Editing an antibody against a Collimonas helix-turn-helix protein

The target is a helix-turn-helix protein from Collimonas, or possibly one domain of it.

Target sequence: MNYSELIERALGGESVNKKAKEWGIPQPTLDRYVKGKTLPDFEAALTMANAAGIGIEQAVKMLAKEERLRKQNAKKIAAAEKIKTNFNALASYVRARFSYS

The site spans a helix carrying Glu5, Glu8 and Arg9, the following stretch from Gly12 to Val16, and patches around Lys35 and Ala52. The binder is an antibody Fv with a heavy chain (HC) and a light chain (LC), each numbered sequentially. Residues without a chain label belong to the target.

Starting sequences: VH: EVQLQESGPSLVKPSQTLSLTCSVTGDSVDNLALSWIRKFPGNKLEYMGYIASNGSTYYHPSLKSRISITRDTSKNQHYLQLSSVTTEDTATYYCANFGFQYWGEGTLVTVSA VL: DIVLTQSPATLSVTPGDSVSLSCRASQSVNRFLHWYQQKSHESPRLLIKYASQLNSGIPSRFSGSGSGTDFTLSINSVETEDFGMYFCQQDDESPYTFGGGTKLEIK

This is the structural model for those sequences.
Amino acid sequence: MNYSELIERALGGESVNKKAKEWGIPQPTLDRYVKGKTLPDFEAALTMANAAGIGIEQAVKMLAKEERLRKQNAKKIAAAEKIKTNFNALASYVRARFSYS
Amino acid sequence: EVQLQESGPSLVKPSQTLSLTCSVTGDSVDNLALSWIRKFPGNKLEYMGYIASNGSTYYHPSLKSRISITRDTSKNQHYLQLSSVTTEDTATYYCANFGFQYWGEGTLVTVSA
Amino acid sequence: DIVLTQSPATLSVTPGDSVSLSCRASQSVNRFLHWYQQKSHESPRLLIKYASQLNSGIPSRFSGSGSGTDFTLSINSVETEDFGMYFCQQDDESPYTFGGGTKLEIK
Repeated sequence: MNYSELIERALGGESVNKKAKEWGIPQPTLDRYVKGKTLPDFEAALTMANAAGIGIEQAVKMLAKEERLRKQNAKKIAAAEKIKTNFNALASYVRARFSYS
Repeated sequence: EVQLQESGPSLVKPSQTLSLTCSVTGDSVDNLALSWIRKFPGNKLEYMGYIASNGSTYYHPSLKSRISITRDTSKNQHYLQLSSVTTEDTATYYCANFGFQYWGEGTLVTVSA
Repeated sequence: DIVLTQSPATLSVTPGDSVSLSCRASQSVNRFLHWYQQKSHESPRLLIKYASQLNSGIPSRFSGSGSGTDFTLSINSVETEDFGMYFCQQDDESPYTFGGGTKLEIK
């Protein structure tokens, strides 16, 4: 499963406008995730993982793989550091959140 | 509400290209991922592929050399092209969104000499 | 390719009966298994997504269970409108595949 497929599973084939409203994410922000312009932040990644029916750990691994591919193509260290920071925060948040279920 | 409607020829000769149109109302093709599915005689369903909301495509590997899925945002339509058809491509063809909440009515295409 | 085997091929019941339809995958598809209904002369309708999530607008008498290779669609108290074909479909691994279907018919 790749990044584009994760996004489409999370949307469930519904429109970007509908899902943006449903998830409380600004429509331009969700459109940038869909178009591959930016990676989801950890709140968006949690929402998308749940909507796509995959575990949050699997979703974060897929996002990290996508970040590595973009780093290889663009060779940008600053982008990789930002994504690494968001990944670590998400992993900590997931453990705290899902340990209560 | 999103509505989908297939159109195209009902009869195609072997070796020709099958071309179908899916007309979309109720939303923009840019906001949806749309799929093509076919049902063979005997009720066997095959997922042919989809075009994502970002324009990227996925094709069934067995069809990869013959299939093209495209869209036209100005007409709000999606298209299926399947080249080099044989009688084994005789089926009812459906367009649907990726999550399969919205389906077209289906169009029967017969491939016959 | 992942083969989905549905059983039985035909299931004859009286309205009010409760039934279970089986779908078995040739390898694990985790929870990426979905259920569809297709009535005569109609397009398919999504019932259950991700093995157990009831799709919006689907009556609560429908439910799904299972993970991995063994999946079940259950209908509590079959109604006359429920007769038709039922298909499972996996999208865990390319190519995405459908089962052969189970026909639910009136006894």

All structures and outcomes here are computed, and none has been confirmed by experiment. Each variant is compared with the baseline, the best design so far.

Is the variant with HC Asn54→Gln and HC Gly99→Glu predicted to bind less well than the baseline? Yes, less well. HC Asn54 in CDR-H2 rests against Lys35, and HC Gly99 in CDR-H3 grazes Gly12 and Gly13. Glutamate may be hard to fit beside that loop, but the variant has no reliable pose and either edit could be responsible.

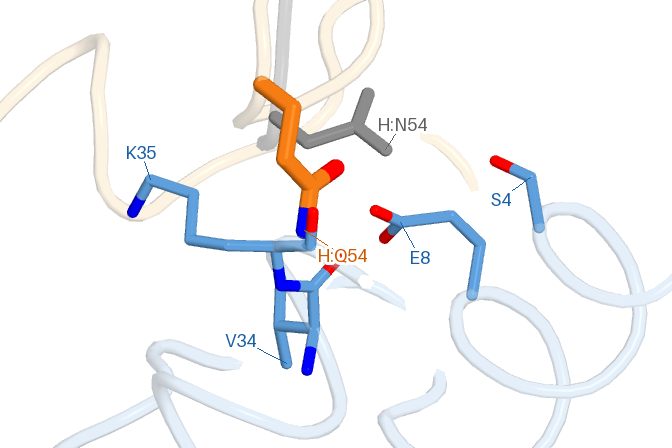
HC Asn54→Gln, overlaid on the baseline pose near Ser4, Glu8, Val34 and Lys35, with the old side chain gray, the new one orange and target residues blue. Throughout, dashed lines are the polar contacts of just the one model drawn; the discussion ignores those that don't recur across predictions.

In the model, does HC Tyr50→Ile tighten or loosen the complex? It loosens it. This CDR-H2 tyrosine only brushes Glu5 and Glu8, and the variant cannot be placed with confidence. Isoleucine removes both the ring and a hydroxyl that could suit those acidic neighbours.

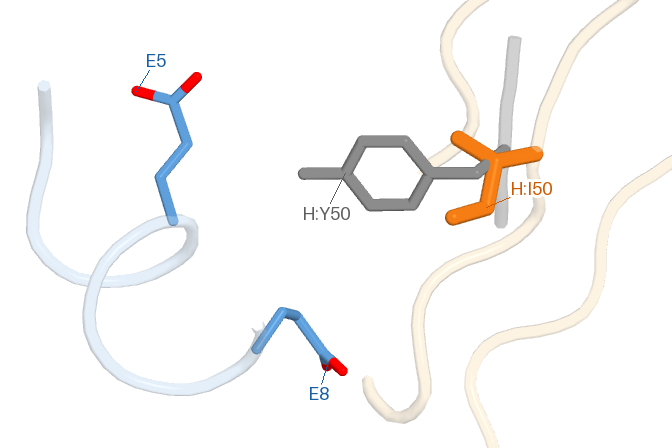
HC Tyr50→Ile beside Glu5 and Glu8.

How do HC Ala33→Arg and HC Phe98→Tyr affect the computed bound state? They destabilise it. In the baseline, HC Ala33 in CDR-H1 lies against Glu8, and HC Phe98 in CDR-H3 against Glu8 and Arg9. Arginine offers a complementary charge, but both edits add bulk where space may be short. No dependable pose emerges to test that idea.

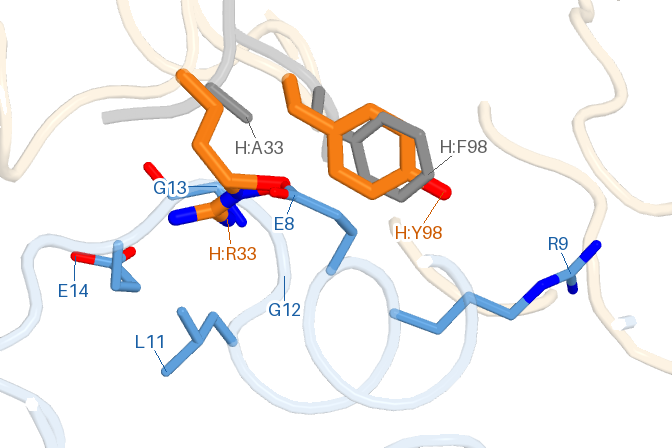
HC Ala33→Arg and HC Phe98→Tyr near Glu8, Arg9 and Leu11 through Glu14.

Would passing over HC Tyr50→Asn mean missing a better binder? No, predicted binding declines, and the pose is again uncertain. Asparagine is polar but shorter than tyrosine. Since isoleucine also fares worse, the ring's reach toward Glu5 and Glu8 may matter more than its light contact suggests.

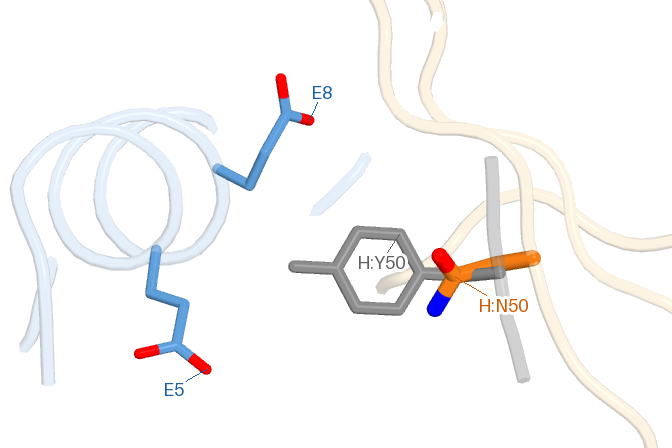
HC Tyr50→Asn beside Glu5 and Glu8.

With HC Asn97→Gln and LC Tyr50→Trp, is predicted binding tightened or loosened? Loosened, by the look of it. HC Asn97 in CDR-H3 hydrogen-bonds to the Gly13 backbone, and LC Tyr50 in CDR-L2 to that of Ala52. Such bonds need precise spacing, which larger side chains could upset, though the variant yields no trustworthy pose.

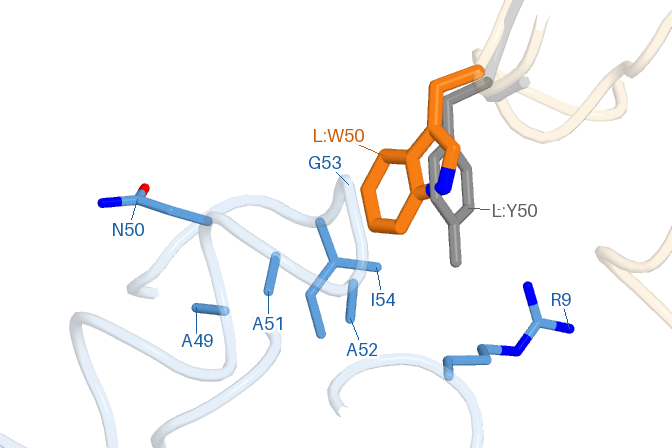
LC Tyr50→Trp, overlaid on the baseline pose near Arg9 and Ala49 through Ile54.

Could HC Leu32→His and LC Tyr96→Trp cost the binder some of its modelled grip? Yes, the grip loosens. HC Leu32 in CDR-H1 sits against Ser15, while LC Tyr96 in CDR-L3 hydrogen-bonds to Glu5. Histidine is more polar than leucine, and tryptophan lacks tyrosine's hydroxyl. Either change could matter, and the new contacts remain unresolved.

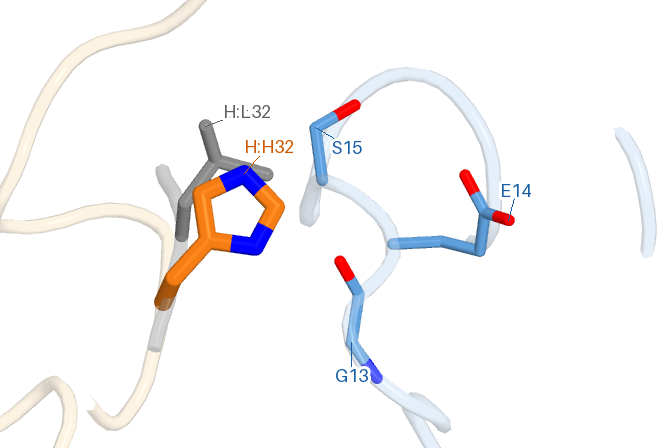
HC Leu32→His near Gly13, Glu14 and Ser15.

Is the variant with HC Phe98→Met and LC Phe32→Glu expected to bind less well? Yes, it is. It gives up the HC ring against Glu8 and Arg9, and the CDR-L1 ring against Met1, Arg9 and Ile54. Flexible methionine and charged glutamate may be poor substitutes for those flat, nonpolar surfaces, although no convincing pose is found.

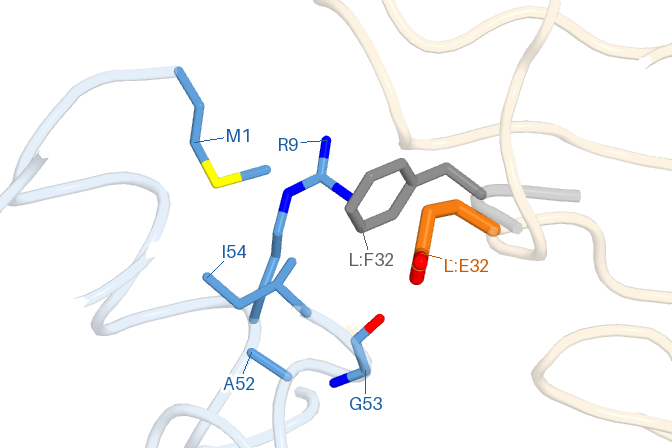
LC Phe32→Glu, overlaid on the baseline pose near Met1, Arg9, Ala52, Gly53 and Ile54.

Does HC Asp27→Thr tighten or loosen the modelled complex? It loosens it. This CDR-H1 aspartate hydrogen-bonds to Ser15. Neutral, branched threonine might lose that bond or alter the loop, but with its placement uncertain the cause stays open.

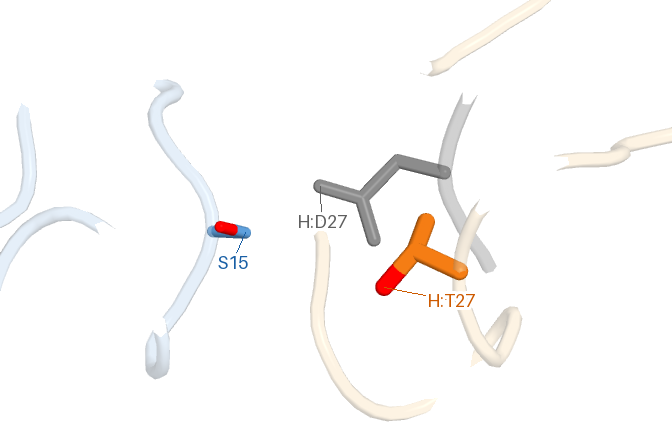
HC Asp27→Thr beside Ser15.

What do HC Asn31→Asp and LC Tyr50→Lys do to the predicted bound state? They stabilise it, and this variant becomes the baseline. In CDR-H1, HC Asp31 keeps the backbone hydrogen bond to Val16 and now packs against Ser15 and Val16, despite approaching the target's own negatively charged Asp31. LC Lys50 bonds to the Ala51 backbone, replacing the tyrosine's bond to Ala52. Lysine plausibly suits the exposed carbonyls at this helix end. The HC Ser53 backbone also gains a bond to Lys35, although HC Arg71 now lies near that like charge. Neither edit can be credited alone.

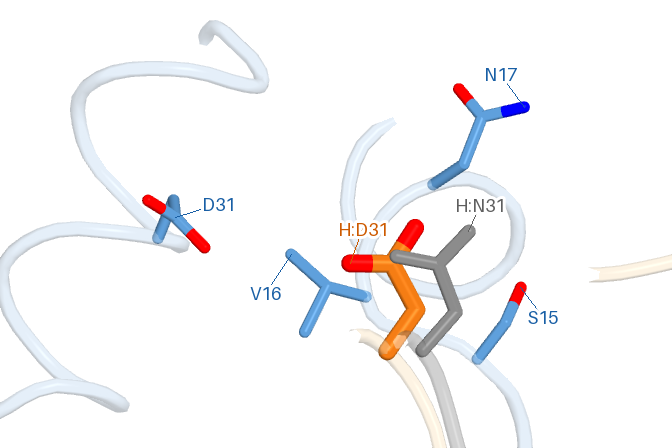
HC Asn31→Asp near the target's Ser15, Val16, Asn17 and Asp31.

Would skipping HC Gly99→Ser mean overlooking a better binder? No, it is predicted to bind about the same, so the baseline stands. Serine turns a glancing contact into a hydrogen bond with the Gly12 backbone. Meanwhile HC Asp27, HC Asp30 and HC Asp31 lose their hydrogen bonds to Ser15, Lys35 and Val16, respectively, which may cancel the gain.

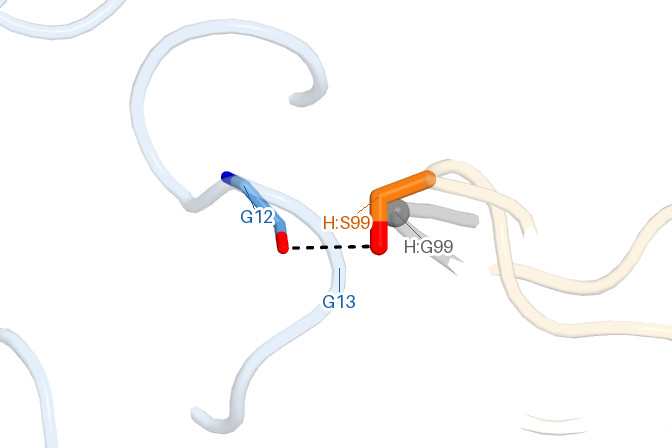
HC Gly99→Ser beside Gly12 and Gly13.

With HC Asp31→Tyr and HC Asn54→Ser, is computed binding tighter or looser? Apparently tighter, and both edits are carried forward. HC Tyr31 retains the backbone bond to Val16, packs against Val16 and Asn17, and hydrogen-bonds to Gln27. It also removes the like-charge pairing with the target's Asp31. HC Ser54 trades packing on Lys35 for light contact with Ser4, Glu8, Val34 and Lys35. Added surface and reduced repulsion could explain the gain, but the edits are not tested separately.

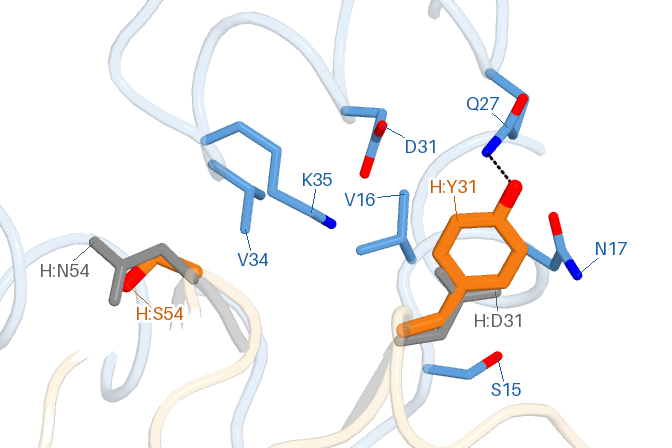
HC Asp31→Tyr and HC Asn54→Ser near the target's Ser15, Val16, Asn17, Gln27, Asp31, Val34 and Lys35.

Could HC Tyr102→Asn and LC Asp92→Ile weaken the predicted grip? Yes, by a large margin. HC Tyr102 in CDR-H3 packs against Glu14 and hydrogen-bonds to it, whereas the shorter asparagine makes no lasting contact. In CDR-L3, a backbone bond from LC Asp92 to Arg9 gives way to isoleucine's faint contact with Met1 and Arg9. HC Asp27 also loses its bond to Ser15, and HC Asp30 its hydrogen bond and salt bridge to Lys35, suggesting a disturbance across the interface.

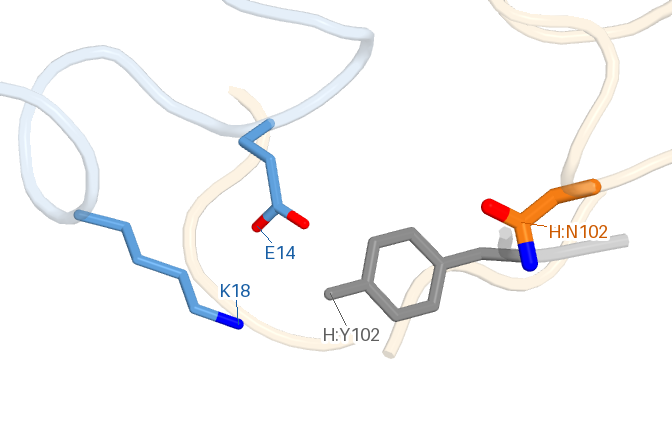
HC Tyr102→Asn near Glu14 and Lys18.

Is the variant with HC Leu32→His and LC Lys50→Asn predicted to bind less well? Yes, far less well, and it has no reliable pose. The leucine packs against Glu14 and Ser15, and the lysine reaches the Ala51 backbone, which asparagine may be too short to do. HC His32 appears in both this and an earlier weaker variant, making it suspect, though it is never tested alone.

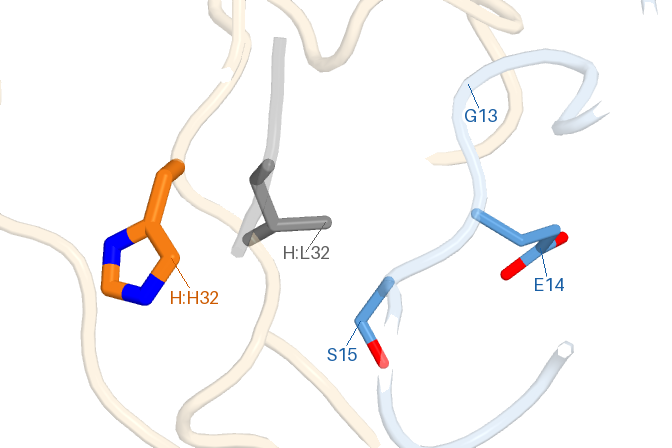
HC Leu32→His, overlaid on the baseline pose near Gly13, Glu14 and Ser15.

In the model, do HC Ser53→Leu and HC Gln101→Glu tighten or loosen the complex? They loosen it. In CDR-H2, leucine keeps the backbone bond to Glu8 and adds packing on Val34, but loses serine's side-chain bond to Glu8 and backbone bond to Lys35. In CDR-H3, HC Gln101 bonds to the Gly12 backbone, while glutamate loses that bond and sits near the similarly charged Glu14. These costs seem to outweigh the new packing and the relief of HC Arg71 no longer lying near Lys35.

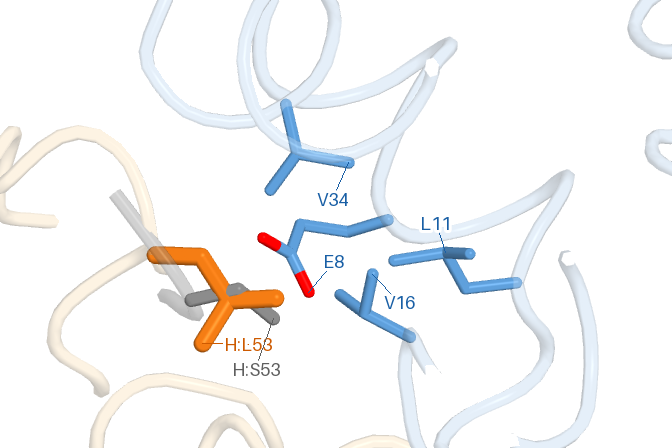
HC Ser53→Leu near Glu8, Leu11, Val16 and Val34.

How does HC Ser53→Arg affect the modelled bound state? It stabilises it, giving a new baseline. Arginine keeps the backbone bond to Glu8, forms a salt bridge with it, bonds to the Glu14 backbone and packs against Val34. It apparently combines nonpolar packing, which leucine also offers, with a charge suited to Glu8. HC Tyr50 now packs on and bonds to Glu5, and HC Ser54 bonds to Ser4. The gain comes despite lost hydrogen bonds from HC Asp27 to Ser15, HC Asp30 to Lys35 and HC Tyr31 to Val16.

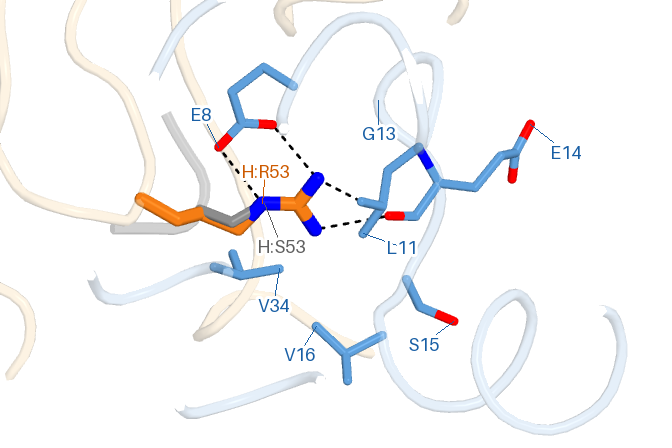
HC Ser53→Arg near Glu8, Leu11, Gly13 through Val16, and Val34.

Would leaving out HC Tyr50→Arg and HC Arg53→Ile mean missing a better binder? No, predicted binding falls. HC Arg50 takes over the salt bridge to Glu8 but gives up tyrosine's contacts with Glu5. HC Ile53 packs against Val16 and Val34 without arginine's polar bonds. The CDR-H1 bonds to Ser15, Val16 and Lys35 return, while HC Ala33 and HC Ala52 leave Glu8 and HC Ser54 loses its bond to Ser4. This suggests that a close fit along the Glu5 and Glu8 helix matters more than those recovered bonds.

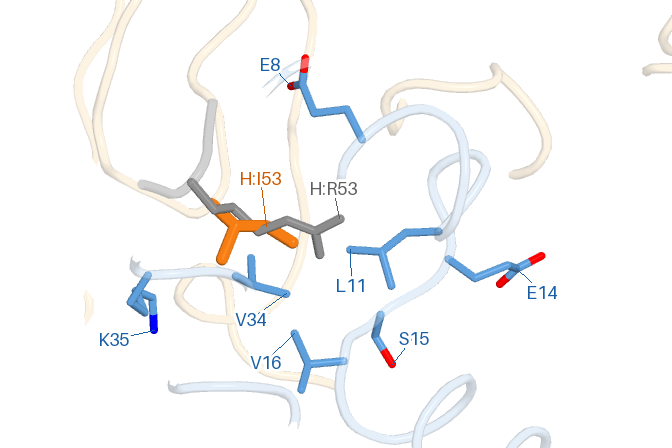
HC Arg53→Ile near Glu8, Leu11, Glu14 through Val16, Val34 and Lys35.

With LC Asp92→Tyr and LC Glu93→Asp, is predicted binding tightened or loosened? Tightened, it seems, and the baseline takes both edits. Neither CDR-L3 position holds a steady target contact before or after the change. Elsewhere, HC Ser56 gains a hydrogen bond to Asn2, and HC Arg53 loses its bond to Glu14. The contacts do not clearly explain the improvement.

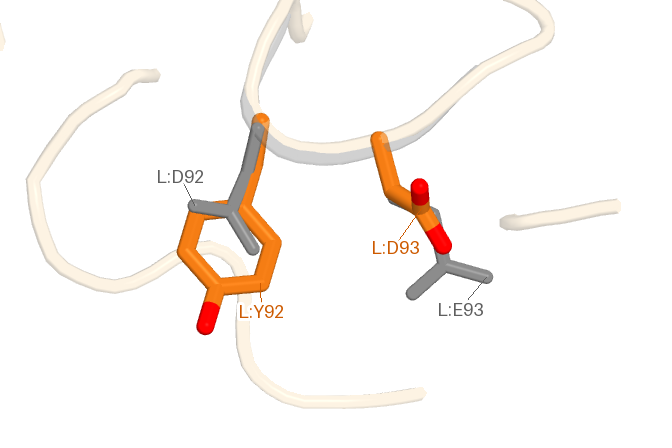
LC Asp92→Tyr and LC Glu93→Asp, with no target residue close enough to be drawn.

Could HC Ala52→Leu cost some of the modelled grip? No, it stays about the same, and the baseline keeps alanine. Leucine extends this CDR-H2 position's packing from Glu8 to Ser4 and Glu5 as well. There seems to be room, but more nonpolar surface against these polar residues brings no clear benefit.

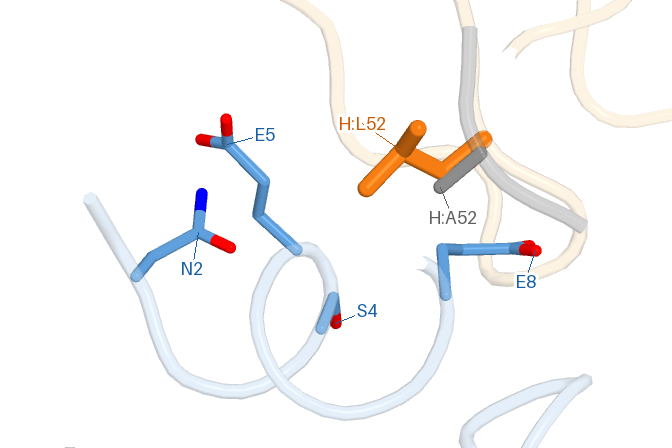
HC Ala52→Leu near Asn2, Ser4, Glu5 and Glu8.

The best design overall carries HC Asn31→Tyr, HC Ser53→Arg, HC Asn54→Ser, LC Tyr50→Lys, LC Asp92→Tyr and LC Glu93→Asp. It is predicted to bind far better than the starting design, with moderate confidence in the modelled interface.

Final sequences: VH: EVQLQESGPSLVKPSQTLSLTCSVTGDSVDYLALSWIRKFPGNKLEYMGYIARSGSTYYHPSLKSRISITRDTSKNQHYLQLSSVTTEDTATYYCANFGFQYWGEGTLVTVSA VL: DIVLTQSPATLSVTPGDSVSLSCRASQSVNRFLHWYQQKSHESPRLLIKKASQLNSGIPSRFSGSGSGTDFTLSINSVETEDFGMYFCQQDYDSPYTFGGGTKLEIK

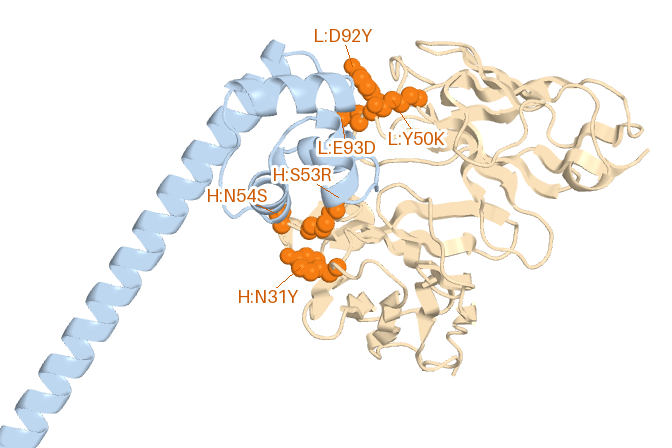
The whole final complex, with the target pale blue, the binder pale orange and side chains that differ from the start as orange spheres.

The predictions favor a binder centred on Glu5, Glu8 and Arg9. Glu5 takes hydrogen bonds from the tyrosines HC Tyr50 and LC Tyr96. Glu8 suits the long, positive HC Arg53, which also packs against Val34, with HC Ala33 and HC Ala52 close alongside. Arg9 pairs with acidic LC Asp91, and the ring of HC Phe98 lies across this part of the helix.

Around that centre, the favored design offers hydrogen-bond donors to the target backbone, with HC Gln101 at Gly12 and LC Lys50 at Ala51. Small, polar HC Ser54 and HC Ser56 meet Ser4 and Asn2, and aromatic LC Phe32 covers Ile54. Lys35 receives a salt bridge from HC Asp30 and packing from HC Tyr31, which has shifted away from Val16.

The predictions most directly discourage replacing HC Tyr50 with isoleucine or asparagine, or HC Asp27 with threonine. Paired edits also caution against histidine at HC position 32, purely nonpolar side chains at HC position 53, an added negative charge near Glu14, and giving up HC Phe98, LC Phe32 or HC Tyr102. An extra contact does not by itself improve predicted binding, so judge each edit by what happens across the whole interface.